Interviewer: The target is tRNA-acetylating toxin 2 from Salmonella enteritidis: MISTPEPLHAGHILTPFCCGVDSIDNWLKQRAMKNQTTGASRTFVCCGSDSNVLAYYSLASSAVTTNTSPGRFRRNMPDPIPVVVLGRLAVDKSLHGQGVARALVRDAGLRVIQVAETIGIRGMLVHALSDEAREFYQRVGFVPSPMDPMMLMVTLGDLVESV

The starting nanobody, numbered sequentially like the target, is: QVQLVESGGGLVQPGGSLRLSCVASGFTIDDDDDYAMGWFRQAPGKEREGLSRIGGGDDSLTSYSDSVKGRFTISRDNAKNTVYLQMNSLKPEDTAVYYCARIRLYGYYDPDYNYWGQGTQVTVSS

The predicted pose of the binder on its target:
Amino acid sequence: MISTPEPLHAGHILTPFCCGVDSIDNWLKQRAMKNQTTGASRTFVCCGSDSNVLAYYSLASSAVTTNTSPGRFRRNMPDPIPVVVLGRLAVDKSLHGQGVARALVRDAGLRVIQVAETIGIRGMLVHALSDEAREFYQRVGFVPSPMDPMMLMVTLGDLVESV
Amino acid sequence: QVQLVESGGGLVQPGGSLRLSCVASGFTIDDDDDYAMGWFRQAPGKEREGLSRIGGGDDSLTSYSDSVKGRFTISRDNAKNTVYLQMNSLKPEDTAVYYCARIRLYGYYDPDYNYWGQGTQVTVSS
């Protein structure tokens, strides 16, 4: 049993976290809290019963040009298009194969939709650093950009329908 | 000041191979895992397209576009601060100017603020 995502804070226990990718583990342990404090990004975590973090994702604000965006994404939008970057997303090895990553994407999408009621946000953007990540994000509704298939995007409406 | 300098382009016959190099200065390619190094290309009359990326972290995560997967390999040599693109089984449709880029992965993303090299021409023809 793990908690729903909540904002990262100093009481969370990060040291045992292991998703299988050292750079992603290390970012959580060494940089996420500093970014939380400075406002560079917002990290949300899921915990087990003992405050050990077992999954996380991060969000940051951004913008993209219309000529790098899929047609459905850019239709009737200004240039540049306001977006939220889904930064890092990871699940502890103990929870692999249980749909947690898909649930994190859904939670991120719903959270950004709520913020979009206040400020203009078209959708979400993610950079896939592996072919496996690209395939995962496509399955959950992100669309590769025409000029860079490793950069994927989804409108908020389409994201909710896909997850 | 960030600079990226590509080299290794040239004329090659179909089925041939080339290795491109991108020497970085003003930053260390493995120092910040919020960035990746990438290869892009632009054929005459076409938009620039992304080909491959390599992350800055020790795990050196890589990804490829479908058009080059299996034929091209990205790698890096941290001691030389250099990224490579090994291109095998070249086809006439691979003819383009090839660019190296530093890509911000997390936080604010604006393609106009990514750092690009000057490009190196690759021509594949009989």

Designer: All structures and binding effects here are predicted by computation, not measured.

Interviewer: What does the binder mutation N114->Y do in CDR3?

Designer: Predicted binding stays level, so the starting design remains the incumbent. Asparagine has no steady contact, whereas tyrosine lies against target M147, D148 and M151 and hydrogen-bonds to D148. The pose shifts, however, and lost bonds to target R31, A128 and L129 may cancel the gain.

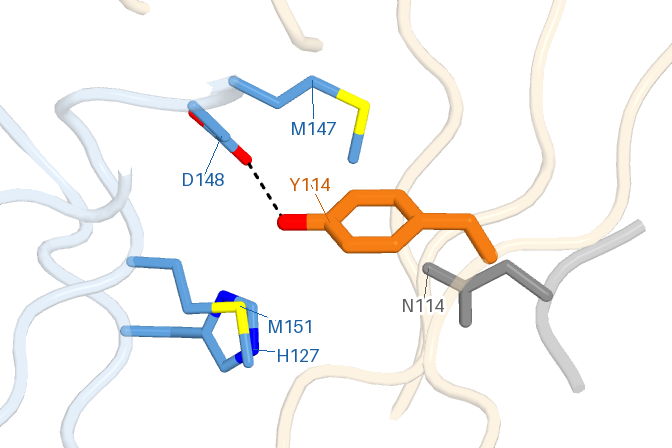
N114->Y near target M147, D148 and M151, with the old binder laid onto the new pose, the old side chain gray, the new orange and target residues blue. Here and below, any dashes link polar atoms that lie close in one sampled model; the description keeps to bonds found in a majority of the models.

Interviewer: And D33->P/D112->I, in CDR1 and CDR3?

Designer: The pair is expected neither to help nor to hurt. Proline gives up salt bridges to target R31 and R88, but rests against R31 and keeps the backbone hydrogen bond to R88. Neither residue at binder position 112 finds a steady partner.

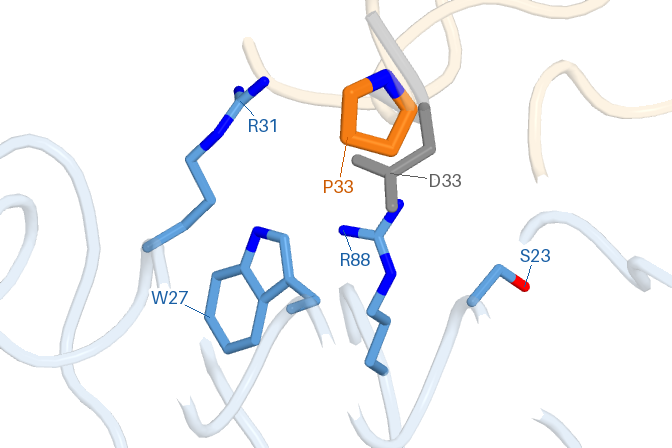
D33->P beside target W27, R31 and R88.

Interviewer: What about D32->Q/A36->M/L105->V/Y106->W?

Designer: Predicted binding is about the same. In CDR3, tryptophan covers a broader target patch, including S41, A60 and V85, while the shorter valine loses target L129. CDR1 sheds salt bridges, and its new methionine only grazes the target. Gains and losses may balance.

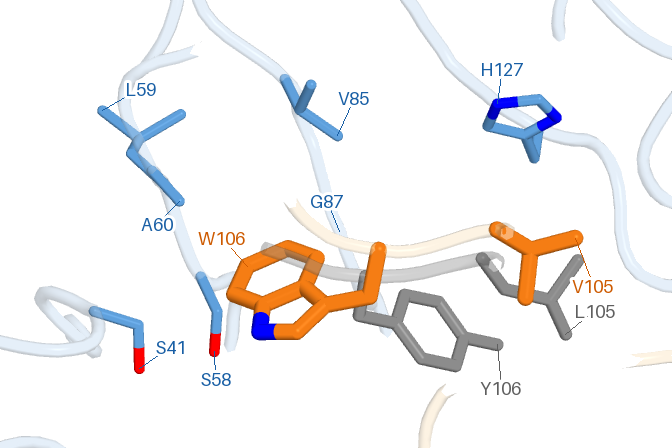
L105->V/Y106->W with target S41, A60, V85, G87 and H127.

Interviewer: How does D34->Y/R53->W/L105->Q/Y108->T fare?

Designer: It is a far poorer predicted binder. The mutations remove CDR1's D34, which pairs with target R31 and R88, and CDR2's R53, which bonds to target H127 and D148. Losing those charges could matter, but the mutant has no reliable pose and no single mutation can be blamed.

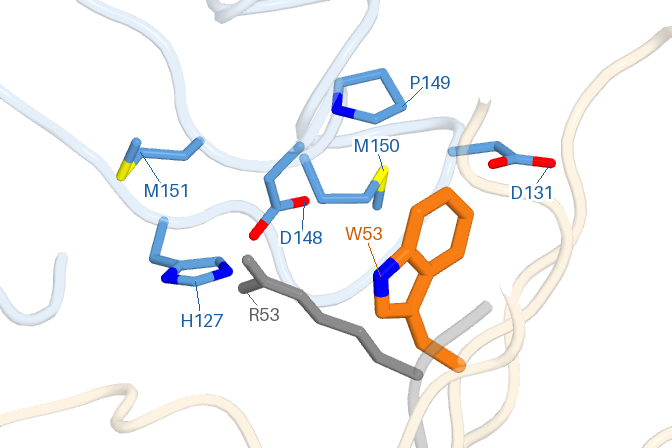
R53->W among target H127, D148 and M150.

Interviewer: What happens with L105->I?

Designer: It is expected to help slightly, and this mutant becomes the incumbent. Both side chains sit against target H127 and L129, and binder Y106 now also reaches L129. Isoleucine's shape may fit this patch a little better.

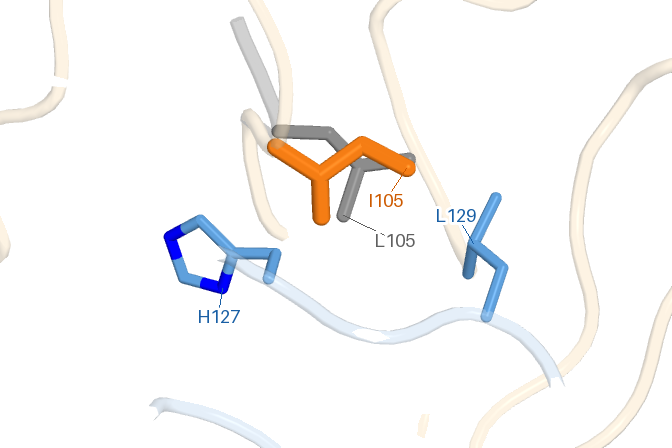
L105->I beside target H127 and L129.

Interviewer: And D112->I alone?

Designer: It makes no appreciable difference to predicted binding. Like the aspartate it replaces, isoleucine makes no lasting contact, so its hydrophobic surface apparently goes unused.

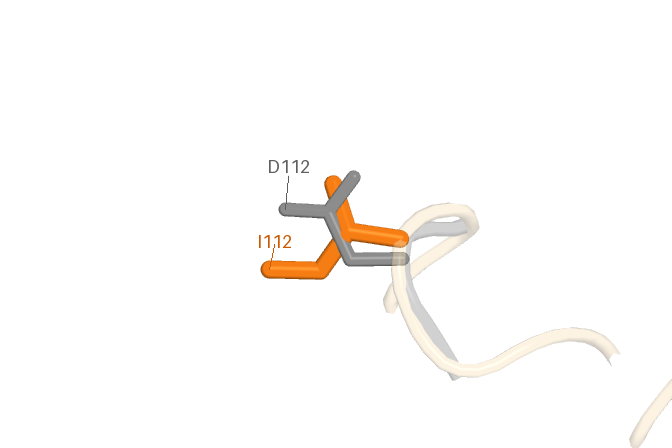
D112->I, with no target residue close enough to draw.

Interviewer: What about Y106->A/D112->I?

Designer: That combination is expected to hurt. Tyrosine lies against target G87, R88 and L129, while alanine only brushes R88. Binder I112 now reaches target L125 and M151, but since that mutation is neutral alone, losing the ring is the likelier cause in this setting.

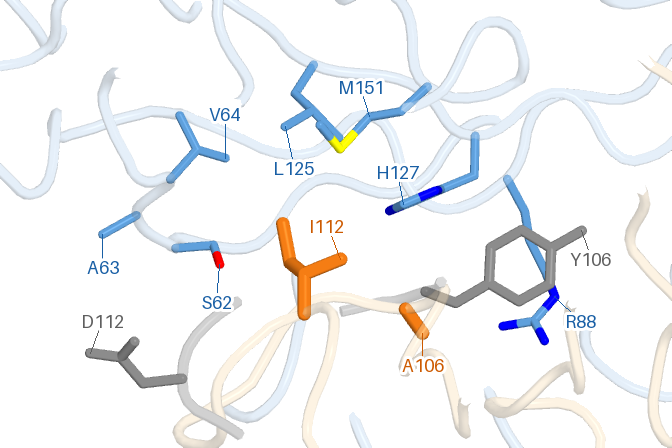
Y106->A/D112->I near target R88, L125 and M151, with the old binder overlaid on the new pose.

Interviewer: And D33->P alone?

Designer: Predicted binding holds steady. Proline again leans on target R31 and preserves the backbone bond to R88, although binder D32 and D34 also lose their salt bridges to R31. Those particular charge pairs seem dispensable here.

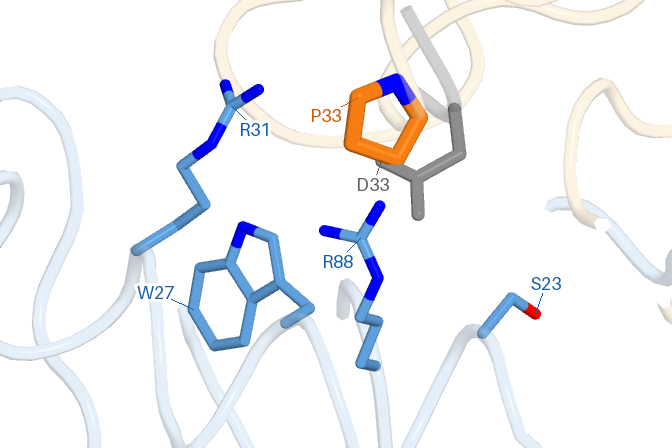
D33->P with target S23, W27, R31 and R88.

Interviewer: How about I105->L/Y106->G?

Designer: This is a poorer predicted binder. Leucine keeps the contacts with target H127 and L129, though it undoes a slight gain. Glycine loses all of tyrosine's packing, which again suggests that this version of the loop benefits from the ring.

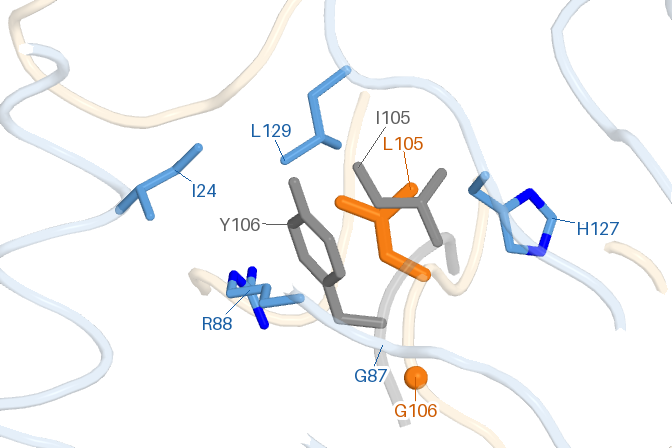
I105->L/Y106->G near target G87, R88, H127 and L129.

Interviewer: What does Y109->K/N114->Y do in CDR3?

Designer: It roughly matches the incumbent in predicted binding. Lysine abandons the old tyrosine's backbone bond to target S62 and its contacts with V64, L125, H127 and M151. In a shifted pose, the new tyrosine meets target T68, M147, D148 and M151, perhaps compensating.

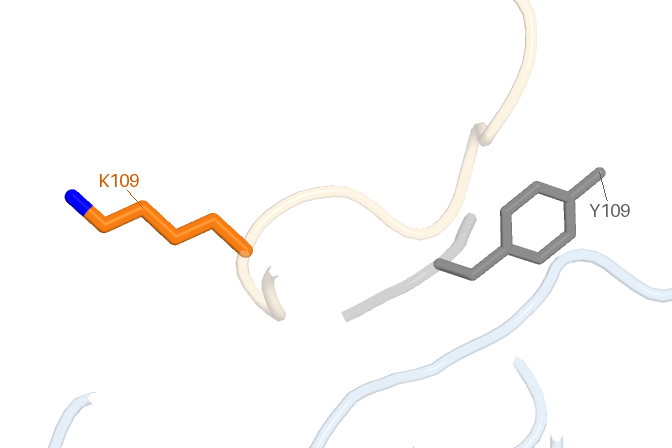
Y109->K, with the old binder overlaid on the new pose and no target residue close enough to draw.

Interviewer: And D33->P/Y106->A/Y109->K/D110->G?

Designer: Predicted binding is essentially unchanged. Alanine retains only target G87, and lysine hardly reaches the target. Proline trades salt bridges for packing against target W27 and R31, while glycine takes over the backbone bond to S62. Binder R104 also gains a backbone bond to target H127, so backbone interactions may offset the missing rings.

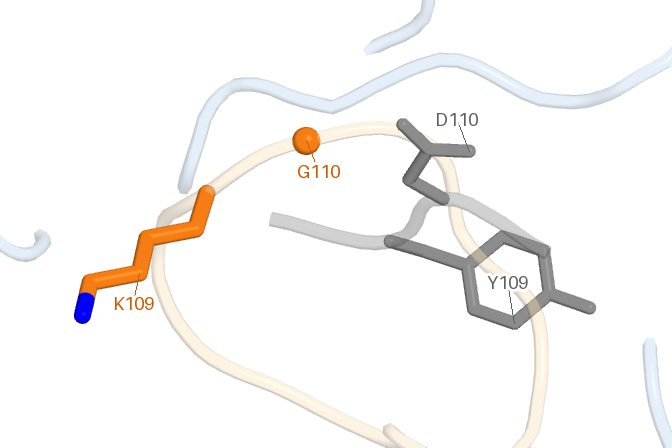
Y109->K/D110->G, with the old binder laid onto the new pose and no target residue within drawing range.

Interviewer: What comes of R104->N/Y108->G/D110->G/D112->I, all in CDR3?

Designer: It is a better predicted binder and becomes the incumbent. Isoleucine now settles against target V64 and M151. Binder G108 swaps tyrosine's contact with target S62 for a backbone-to-backbone bond with S61, while positions 104 and 110 remain largely unengaged. Binder Y113 gains target M147 and D148 as binder Y109 lets go. The glycines may allow the loop to rearrange, though the credit belongs to the set.

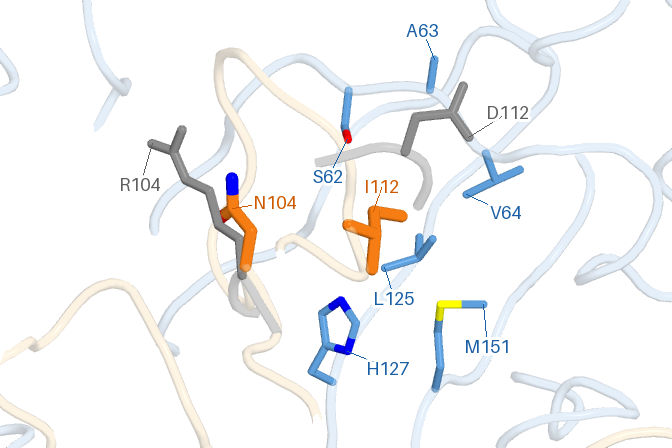
R104->N/D112->I near target V64, H127 and M151, with the old binder overlaid on the new pose.

Interviewer: How does R53->F/D59->Q fare in CDR2?

Designer: It is expected to hurt. Phenylalanine still touches target H127, D148 and M150, but cannot reproduce arginine's hydrogen bond or salt bridge. Glutamine loses aspartate's hydrogen bonds to target D22 and S23. Packing alone seems a poor substitute for these polar interactions.

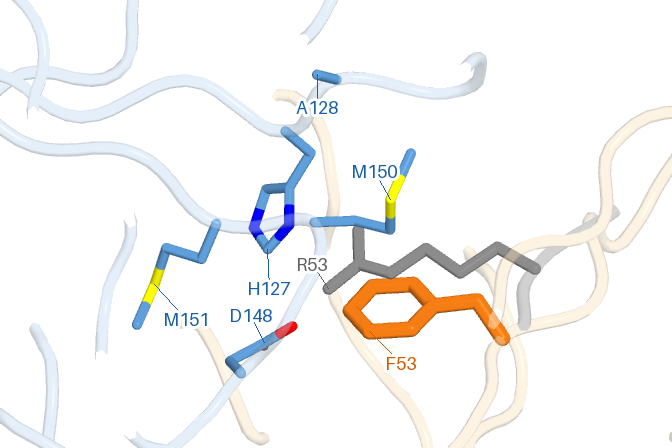
R53->F among target H127, D148 and M150.

Interviewer: What about G110->P/Y113->K?

Designer: The result is a poorer predicted binder. Lysine loses tyrosine's packing against target M147 and D148, along with its hydrogen bond to D148. Binder position 110 has no steady contact either way, though proline could also restrict the loop.

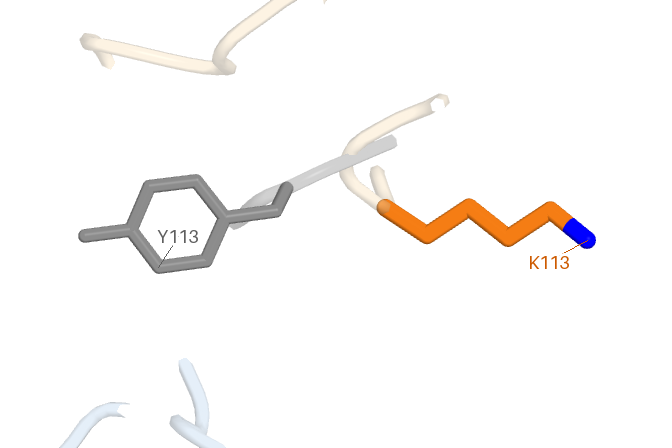
Y113->K, with the old binder overlaid on the new pose and no target residue near enough to draw.

Interviewer: And D33->P on this incumbent?

Designer: Here it is expected to hurt slightly. Proline replaces the salt bridge to target R31 with packing and keeps the backbone bond to R88. Binder D34 loses its bridge to R31, and binder Y113 loses packing against target M147 and D148. The local contacts do not clearly explain why the mutation now costs something.

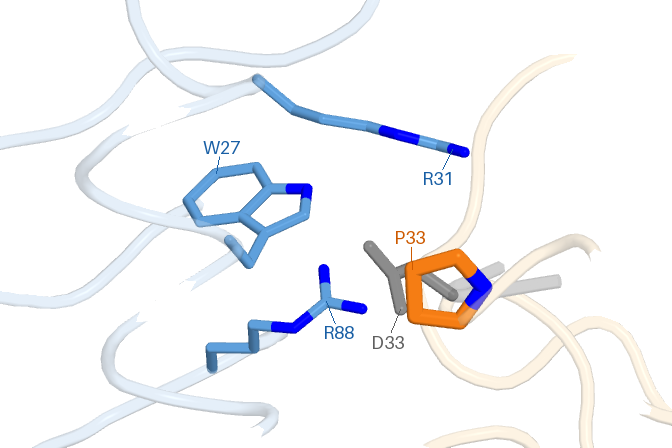
D33->P next to target W27, R31 and R88.

Interviewer: What happens with D31->T/N104->R/Y106->G/Y113->P?

Designer: This mutant is a much poorer predicted binder. Glycine gives up tyrosine's contacts with target G87 and R88, and proline only skims M147, losing the bond to D148. CDR1's threonine merely grazes target R31, and arginine adds a backbone bond to H127. Removing both rings while altering the loop's flexibility probably outweighs that gain.

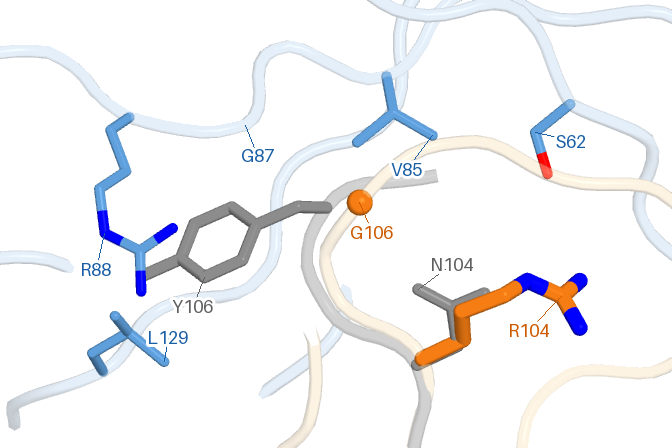
N104->R/Y106->G with target V85, G87, R88 and L129.

Interviewer: What does N114->Y do now?

Designer: It leaves predicted binding about level. Unlike asparagine, tyrosine contacts target M147 and hydrogen-bonds to D148, but binder Y113 loses those same interactions. The neighbors appear to compete for one site.

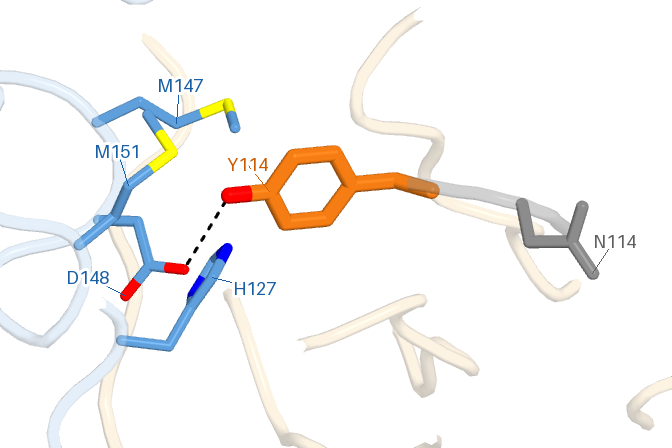
N114->Y beside target M147, D148 and M151.

Interviewer: And Y106->A/Y109->K?

Designer: The pair is expected to help, giving a new incumbent. Alanine loses tyrosine's hydrogen bond to target R88 and only brushes A60, V85, G87 and R88. Binder position 109 has no steady contact before or after, while binder N104 gains a backbone bond to target H127. The remodeled loop may depend less on the ring, but the contacts only partly explain the improvement.

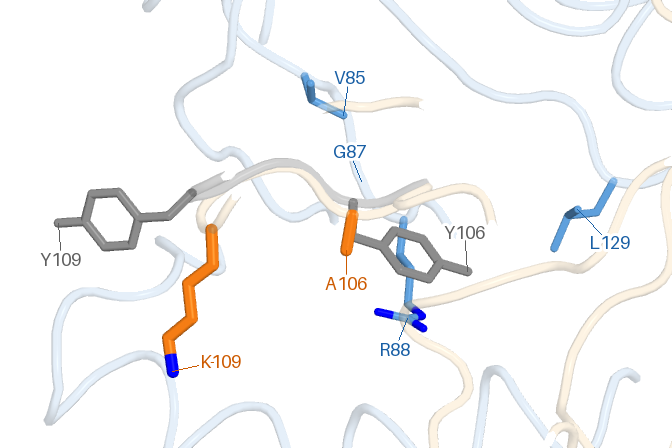
Y106->A/Y109->K with target V85, G87, R88 and L129.

Interviewer: Which design is best overall?

Designer: That last mutant, a far better predicted binder than the start. It carries R104->N/L105->I/Y106->A/Y108->G/Y109->K/D110->G/D112->I, all in CDR3.

Its sequence is: QVQLVESGGGLVQPGGSLRLSCVASGFTIDDDDDYAMGWFRQAPGKEREGLSRIGGGDDSLTSYSDSVKGRFTISRDNAKNTVYLQMNSLKPEDTAVYYCARINIAGGKGPIYNYWGQGTQVTVSS

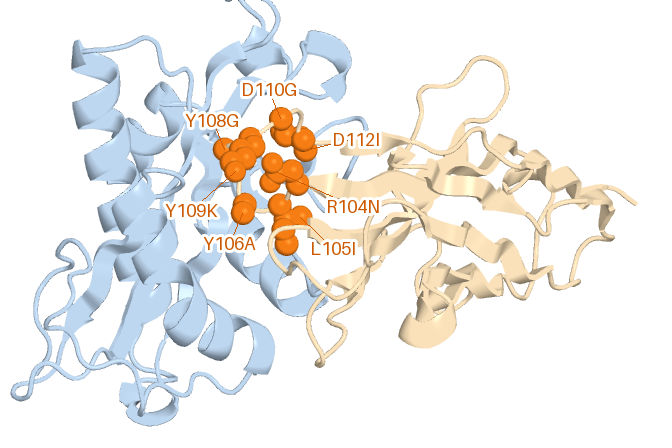
The whole final complex, with the target pale blue, the binder pale orange and side chains that differ from the start as orange spheres.

Interviewer: What does this target want from a binder?

Designer: The predictions favor keeping the polar contacts: binder D32 to D34 facing target R31 and R88, binder R53 between target H127 and D148, and binder D59 at target D22 and S23. Some CDR1 salt bridges are expendable, but both mutants replacing R53 fare worse. The unchanged framework also contacts target D131, R134, M147 and D148.

In CDR3, they favor isoleucine at 105 against target H127 and L129, and tyrosine at 113 against M147 and D148. Isoleucine at 112, neutral alone, suits target V64 and M151 in a loop with N104 and glycines at 108 and 110.

They argue against replacing binder Y113 or putting glycine at 106, although neither change is isolated. Alanine at 106 depends on its surroundings: it is tolerated in the mutants that also carry K109, and that pair is favored in the remodeled loop.